# Side-chain changes in a nanobody against a bacterial carrier domain

The target was a bacterial carrier domain-containing protein.

Target sequence: MRETNLDPAIKAIFGQVFEVRPEEITNQTRRGDLERWDSLGHLVLLEALREEFRIEIEPEQALEMETVGDVKRVVTTLLNEKDSR

Starting nanobody, numbered sequentially along the chain: QVQLVETGGGLVQPGGSLRLSCAASGFTMSILLSGWARQVPGKGLEWVSYILKDGSTGYQDSVKGRFTISRDNAKSTVYLQMNSLKPEDTAVYYCATLTYDRRSRKFHLSWGQGTQVTVSS

Here is the predicted structure of the unmutated complex.
Amino acid sequence: MRETNLDPAIKAIFGQVFEVRPEEITNQTRRGDLERWDSLGHLVLLEALREEFRIEIEPEQALEMETVGDVKRVVTTLLNEKDSR
Amino acid sequence: QVQLVETGGGLVQPGGSLRLSCAASGFTMSILLSGWARQVPGKGLEWVSYILKDGSTGYQDSVKGRFTISRDNAKSTVYLQMNSLKPEDTAVYYCATLTYDRRSRKFHLSWGQGTQVTVSS
């Protein structure tokens, strides 16, 4: 349920940050597959995720984000932890 | 629409210093992040430093202790002070700024056109 609601928002952020169409992105899309998803692009992505979802992303979690699927998984986990208190 | 103009590049000897400037104009949106990336000849684009809205900063390991990012909000300008320069720092340096429009809920990443830094004897 919650993952379904996150998918459009995450893909929209990828489209806005990396200037791609959201429908061109799959869970298997990885760092380096998108021209602008380089080291700075990753930092930009993290800041956008923090702003959109009001989550704290630790360095270890940022390193786990190798694919779009990883991004969704980490964000989902952080939102669930925030909501369960 | 955000426009970014980099200045301050040039030719310097090893051990020298340069200060890059990135002047931003034409924006009415919240700036979440400003940063610097560089294109080293024969290699991909790599990040160098960033400064967040709250003032916190980050640096690539190879430049920590030598480079300092700072911001002057009154001038809408971000700086990169580069000290103890090495030939390996030779690159085109680009600034970037992430903005967010709360009304439309859209992020926009803007890039400058780049400024050449050459470190050579």

All structures and binding outcomes here were predicted by computer, and none was measured.

1. L32->Y probably left the binder holding the target less tightly than the starting design, which served as the first reference. In CDR1, L32 had rested against the target's E51. The tyrosine variant had no reliable modelled pose, so its contacts could not be read, but a rigid ring may have fitted poorly where leucine lay. The change was dropped.

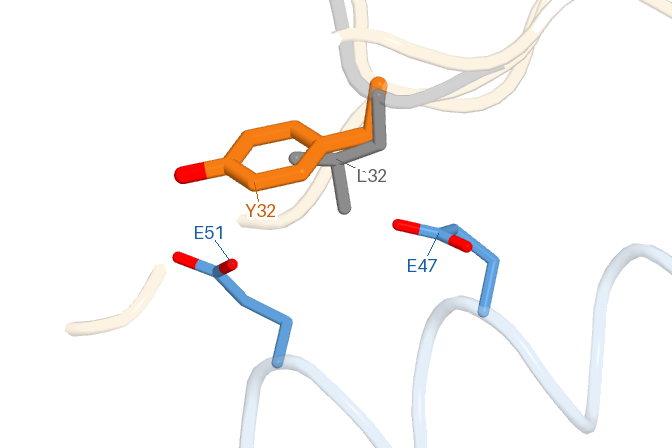
L32->Y laid onto the earlier pose near target E47 and E51, with the old side chain gray, the new one orange and target residues blue. Here and below, any dashes link polar atoms that lie close in one sampled model; some don't hold up in repeat predictions, and the text doesn't count them.

2. Carrying S30->R and L52->K, the nanobody was predicted to be a stronger binder than the reference. In CDR1, S30 had made no steady contact, whereas R30 formed a salt bridge with target E51. In CDR2, K52 kept the leucine's packing against target E47 and added a salt bridge to it. There were apparent costs: R30 lay near the target's R54, K52 lay near its R50, and binder R102 lost its bridge to E51. Pairing with the glutamates seemed to outweigh these, though neither change could be credited alone. This variant became the reference.

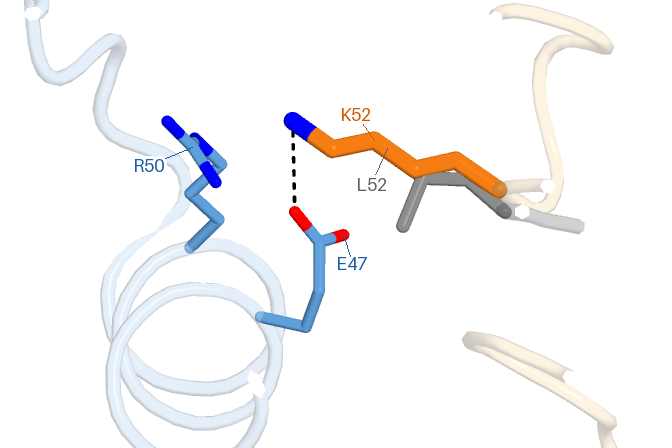
L52->K with target E47 and R50.

3. Y50->F and L98->Y were introduced together; the binder was now expected to bind less readily. Y50 in CDR2 had packed against target L43, and L98 in CDR3 against V44, E47 and A48, all on a helix. One change removed a hydroxyl and the other added bulk against small side chains. The model could not place the variant with confidence, and neither change was kept.

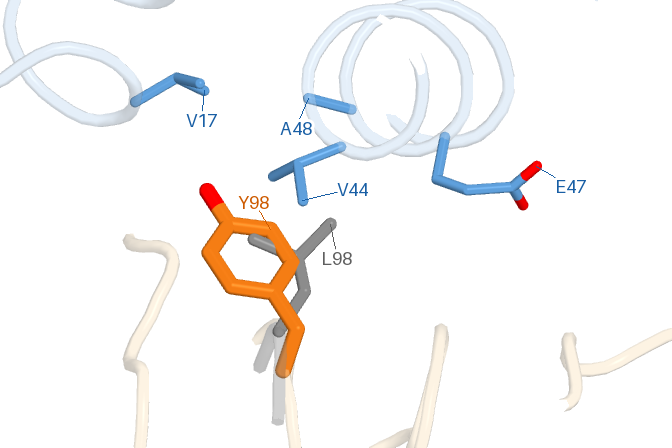
L98->Y with target V17, V44, E47 and A48.

4. Y50->L with L98->T probably left the binder gripping the target far less tightly. Both side chains became smaller, and no dependable pose emerged. Leucine might not have reached target L43 as tyrosine had, while short, polar threonine would offer less nonpolar surface to V44 and A48. Either could have contributed, and the reference stood.

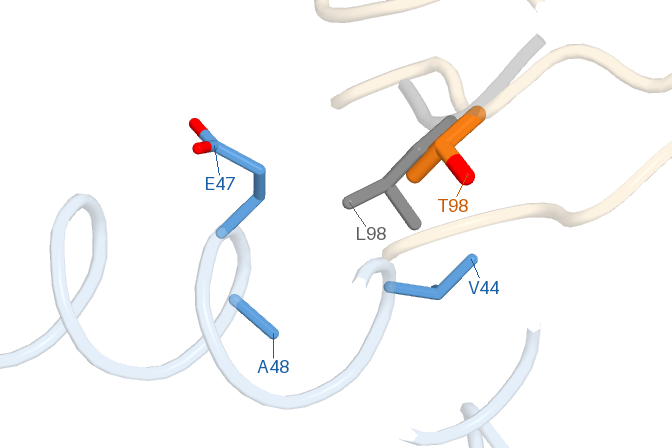
L98->T with target V44, E47 and A48.

5. With L98->Y and Y100->L, the variant was predicted to be a much weaker binder than the reference. Y100 in CDR3 had only grazed target E51 and E52, and leucine offered no polar group to these acids. Meanwhile, position 98 again placed a ring where leucine had met the helix. The binding arrangement was too uncertain to show what either did, and both were discarded.

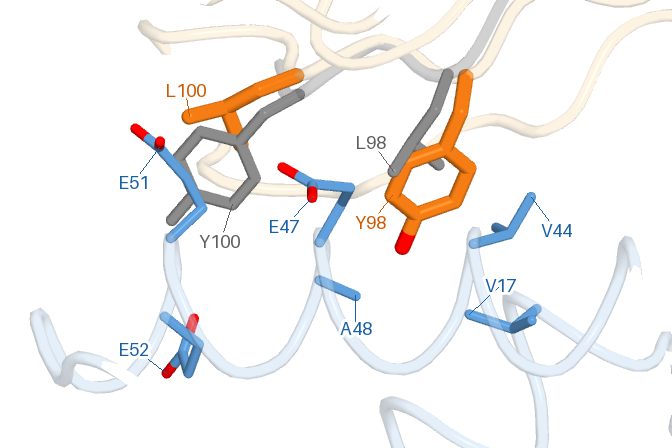
L98->Y and Y100->L with target V17, V44, E47, A48, E51 and E52.

6. L32->R was made alone; the binder was now computed to bind far less readily, and had no trustworthy pose. Arginine might have seemed a natural partner for target E51, which L32 touched. However, the carbon portion of a glutamate also provides a packing surface, and binder R30 already paired with this one. The losses with both tyrosine and arginine suggested that position 32 needed leucine's compact, nonpolar shape. L32 stayed.

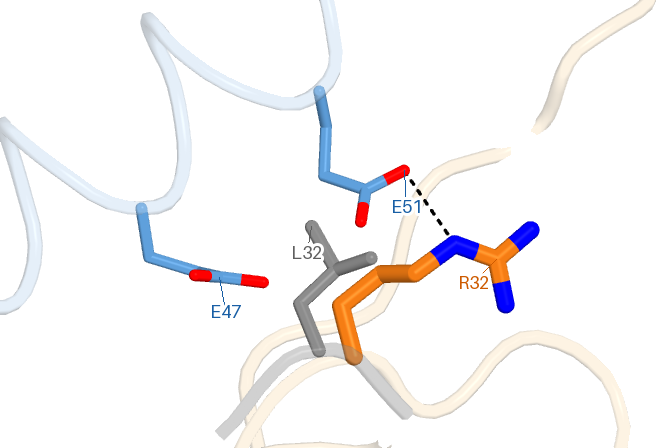
L32->R with target E47 and E51.

7. On its own, L98->Y probably loosened the binder's hold on the target. Again the pose was unresolved, but the ring was evidently enough to do harm, perhaps because it could not fit against target V44, E47 and A48. The loss resembled that in variant 3, so Y50->F was not needed to explain that result. It was milder than in variant 5, which implied an additional cost from Y100->L there. The reference was retained.

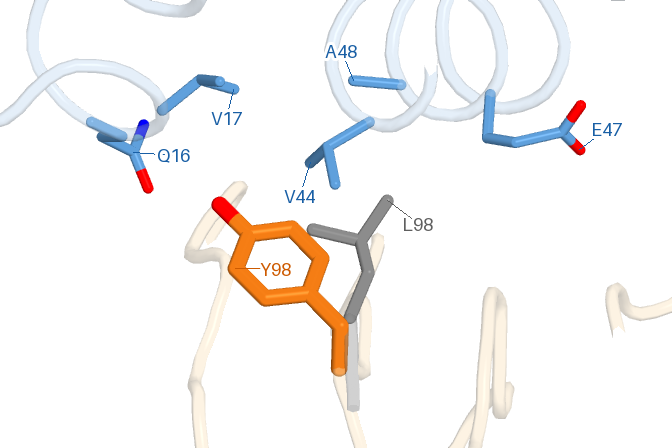
L98->Y with target Q16, V17, V44, E47 and A48.

8. Bearing Y100->R, the nanobody was predicted to be a far stronger binder than the reference. Where tyrosine had only brushed target E51 and E52, arginine packed against E51 and formed salt bridges with both. Its long chain and broad, positively charged tip appeared well suited to these adjacent glutamates. Since nothing else was changed, the gain could be assigned to this position, and the variant became the reference.

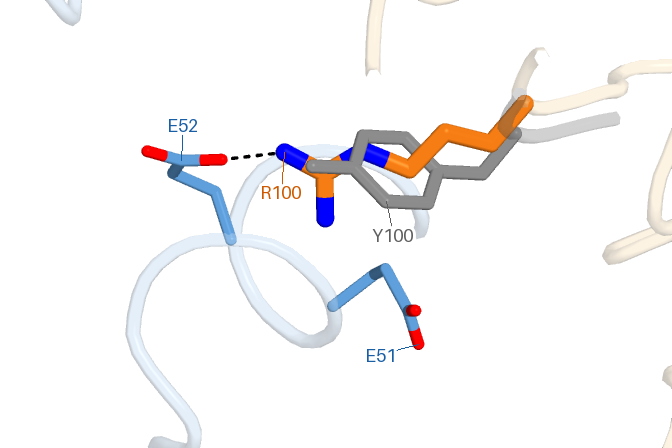
Y100->R with target E51 and E52.

9. L98->K and R100->S were combined; the binder was now expected to bind much less readily. Serine was uncharged and probably too short to replace the arginine's bridges to target E51 and E52. Lysine put a charge where leucine had covered nonpolar V44 and A48, albeit close to E47. With no credible pose and both changes present, their effects could not be separated. Neither was adopted.

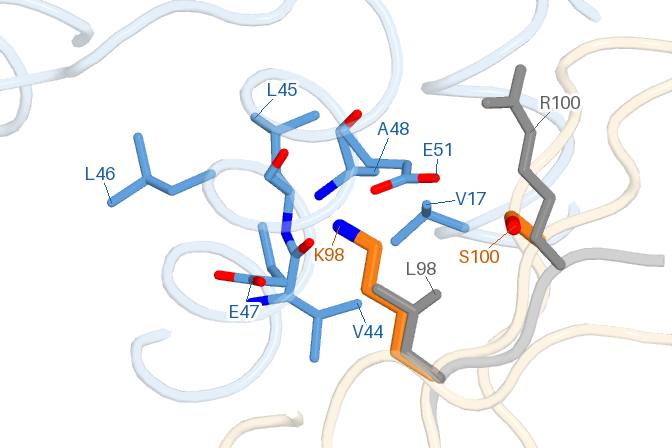
L98->K and R100->S laid onto the earlier pose, with target V44, E47, A48 and E51 among the residues drawn.

10. K106->L probably left the binder holding the target about as tightly as before. This CDR3 residue packed against target Q16 as either lysine or leucine, suggesting that the contact did not depend on charge. Binder R100 lost its bridge to E51 in the model, without an evident overall penalty. The reference kept K106.

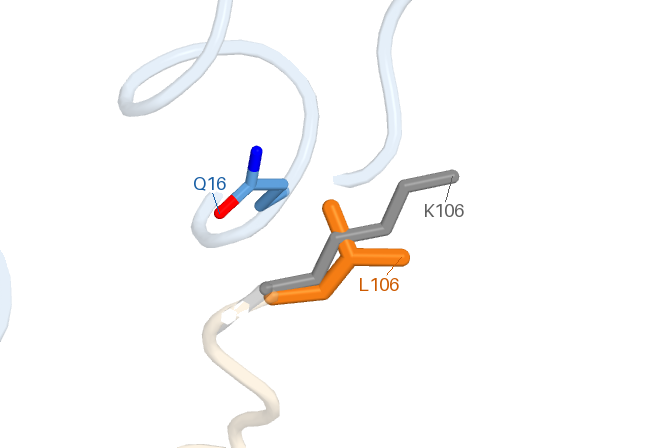
K106->L with target Q16.

11. Carrying K53->R and F107->I, the variant was predicted to be a far weaker binder. Position 53 in CDR2 made no steady contact in either form. F107 in CDR3 had spanned target I13, Q16, A48, E51 and E52, with a backbone hydrogen bond to Q16, whereas isoleucine retained only the packing on A48 and E51. Binder L109 gained contact with target V17, but W47 lost L43, K106 lost Q16 and W111 lost L40. These wider shifts suggested that the ring had helped seat the whole binder. The variant was set aside.

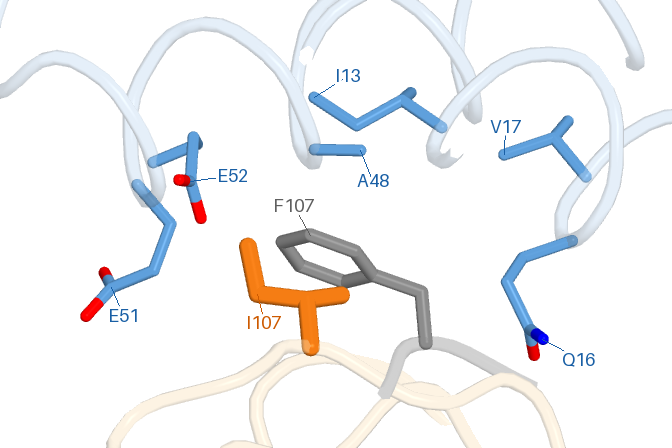
F107->I with target I13, Q16, V17, A48, E51 and E52.

12. K53->R, S104->T and H108->T were introduced together; the binder was now predicted to bind more readily. None of these positions, in CDR2 and CDR3, touched the target steadily before or after. Elsewhere, binder R30 gained packing against target E51, and L33 against V44. A subtle adjustment of the loops was possible, but the contacts did not explain how the gain arose or which change caused it. The presence of K53->R here also pointed to F107->I as the likelier problem in variant 11. All three changes entered the reference.

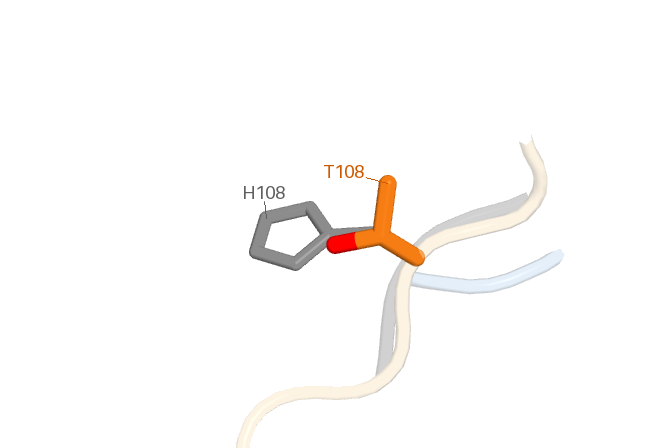
H108->T, with no target residue close enough to be drawn.

13. L98->A with L109->E probably left the binder attached far less tightly. Both CDR3 leucines had packed against target V44, and L98 had also reached E47 and A48. Alanine would remove much of that cover, while glutamate would bring a negative charge to a nonpolar patch on an already acidic face. The model found no convincing pose to check either explanation, and both leucines were retained.

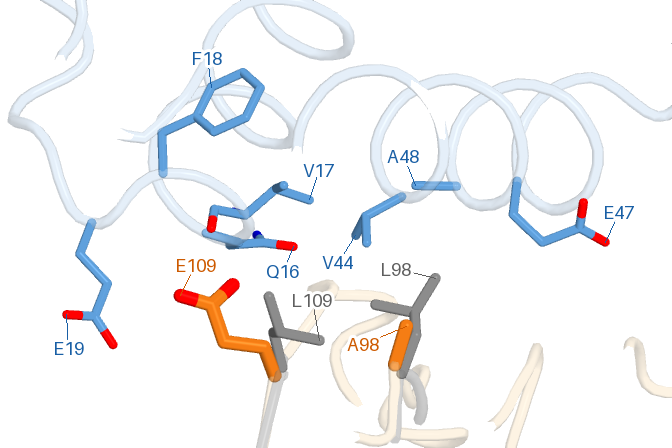
L98->A and L109->E laid onto the earlier pose, with target V17, V44, E47 and A48 among the residues drawn.

14. With L33->W and Y50->R, the nanobody was expected to be a much weaker binder than the reference. In CDR1, W33 kept the leucine's contacts with target V44 and E47 and extended to L40. Binder R50, however, made no steady contact where tyrosine had packed against L43. Binder R30 also lost its packing on E51 and moved away from target R54. Uncovering L43 or accommodating the bulky tryptophan could have been responsible; the extra contact with L40 was not enough to compensate. The pair was rejected.

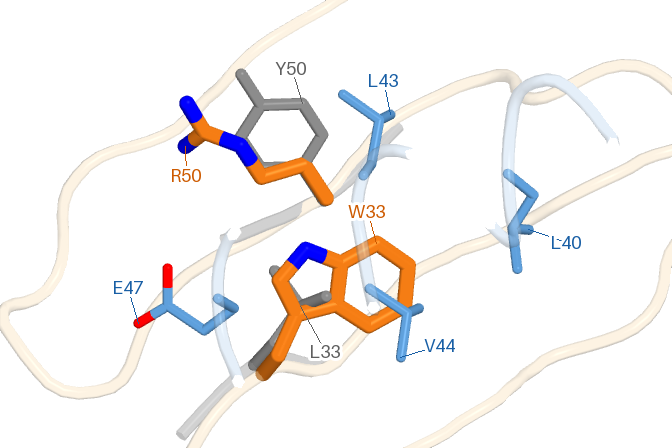
L33->W and Y50->R with target L40, L43, V44 and E47.

15. K52->R was made alone; the binder was predicted to bind much as before. Like lysine, arginine packed against target E47, formed a salt bridge with it and lay near the like charge of target R50. Either long, basic side chain therefore seemed adequate, and the reference kept lysine.

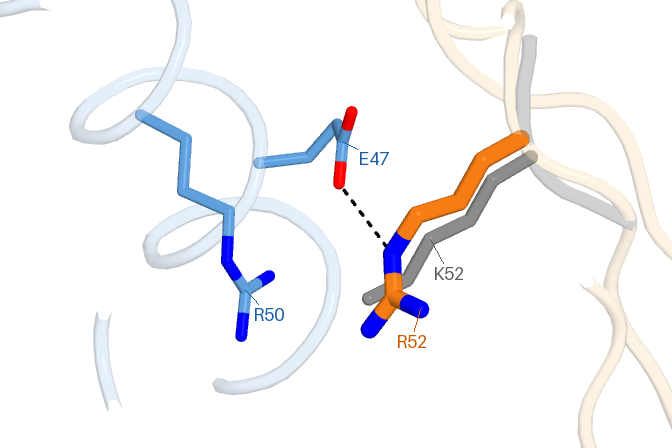
K52->R with target E47 and R50.

16. F107->V probably left the binder holding the target far less tightly, and its placement became uncertain. Valine was nonpolar but presumably too small to reach from target I13 and Q16 across to A48, E51 and E52 as the ring had. This single change supported the reading of variant 11, that hydrophobicity alone was insufficient here. F107 remained.

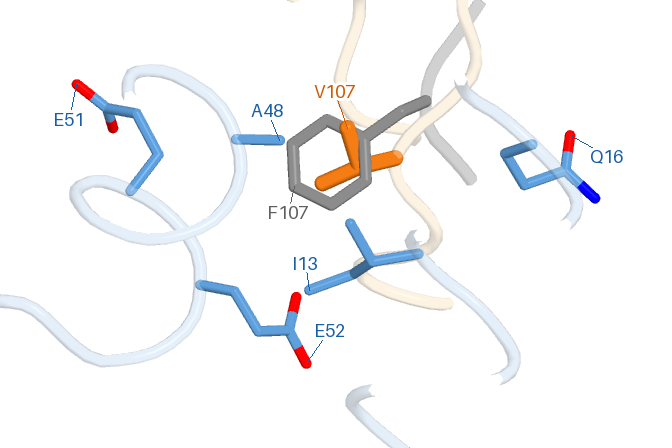
F107->V with target I13, Q16, A48, E51 and E52.

17. Carrying K52->P and F107->L, the variant was predicted to be a far weaker binder than the reference. Proline could not form the lysine's salt bridge to target E47 and might have distorted CDR2. Leucine, like isoleucine and valine, lacked the broad, flat face of phenylalanine. No reliable pose was obtained, the loss could not be divided between the changes, and neither was kept.

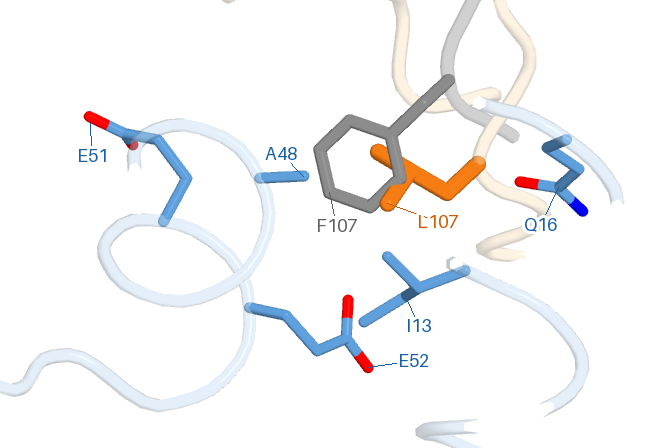
F107->L with target I13, Q16, A48, E51 and E52.

The best design overall was variant 12, which carried S30->R, L52->K, K53->R, Y100->R, S104->T and H108->T. It had a confidently modelled interface and was predicted to bind far better than the starting nanobody.

Final sequence: QVQLVETGGGLVQPGGSLRLSCAASGFTMRILLSGWARQVPGKGLEWVSYIKRDGSTGYQDSVKGRFTISRDNAKSTVYLQMNSLKPEDTAVYYCATLTRDRRTRKFTLSWGQGTQVTVSS

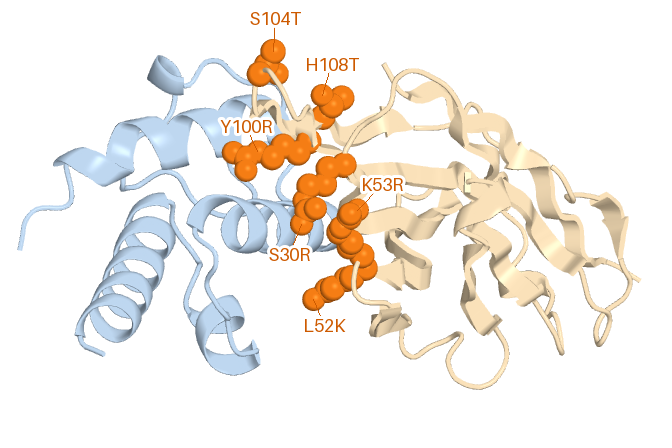
The final complex, with the target pale blue, the binder pale orange and the side chains that differ from the start as orange spheres.

Taken together, the predictions favored a binder that covered the target's nonpolar helical surface and set positive charges against the neighboring glutamates. The clearest gain came from binder R100, paired with target E51 and E52. R30 against E51 and K52 against E47 were favored as a pair, and arginine served equally well at 52.

For packing, the predictions favored phenylalanine at binder position 107, spanning target I13, Q16, A48, E51 and E52, and leucine at both 98, against V44, E47 and A48, and 32, against E51. Binder L33 and L109 on V44, Y50 on L43, and framework W47 and W111 around L40 completed the surface, although none was changed in isolation. Position 106 accepted lysine or leucine against Q16.

The predictions argued against smaller aliphatic residues at 107, tyrosine at 32 or 98, and arginine at 32 despite the nearby acid. Variants that put small or charged residues into the nonpolar patch at 50, 98 or 109 also fared poorly, though always with a second change present. Positive charge was favored where it could reach a glutamate while leaving the packing intact.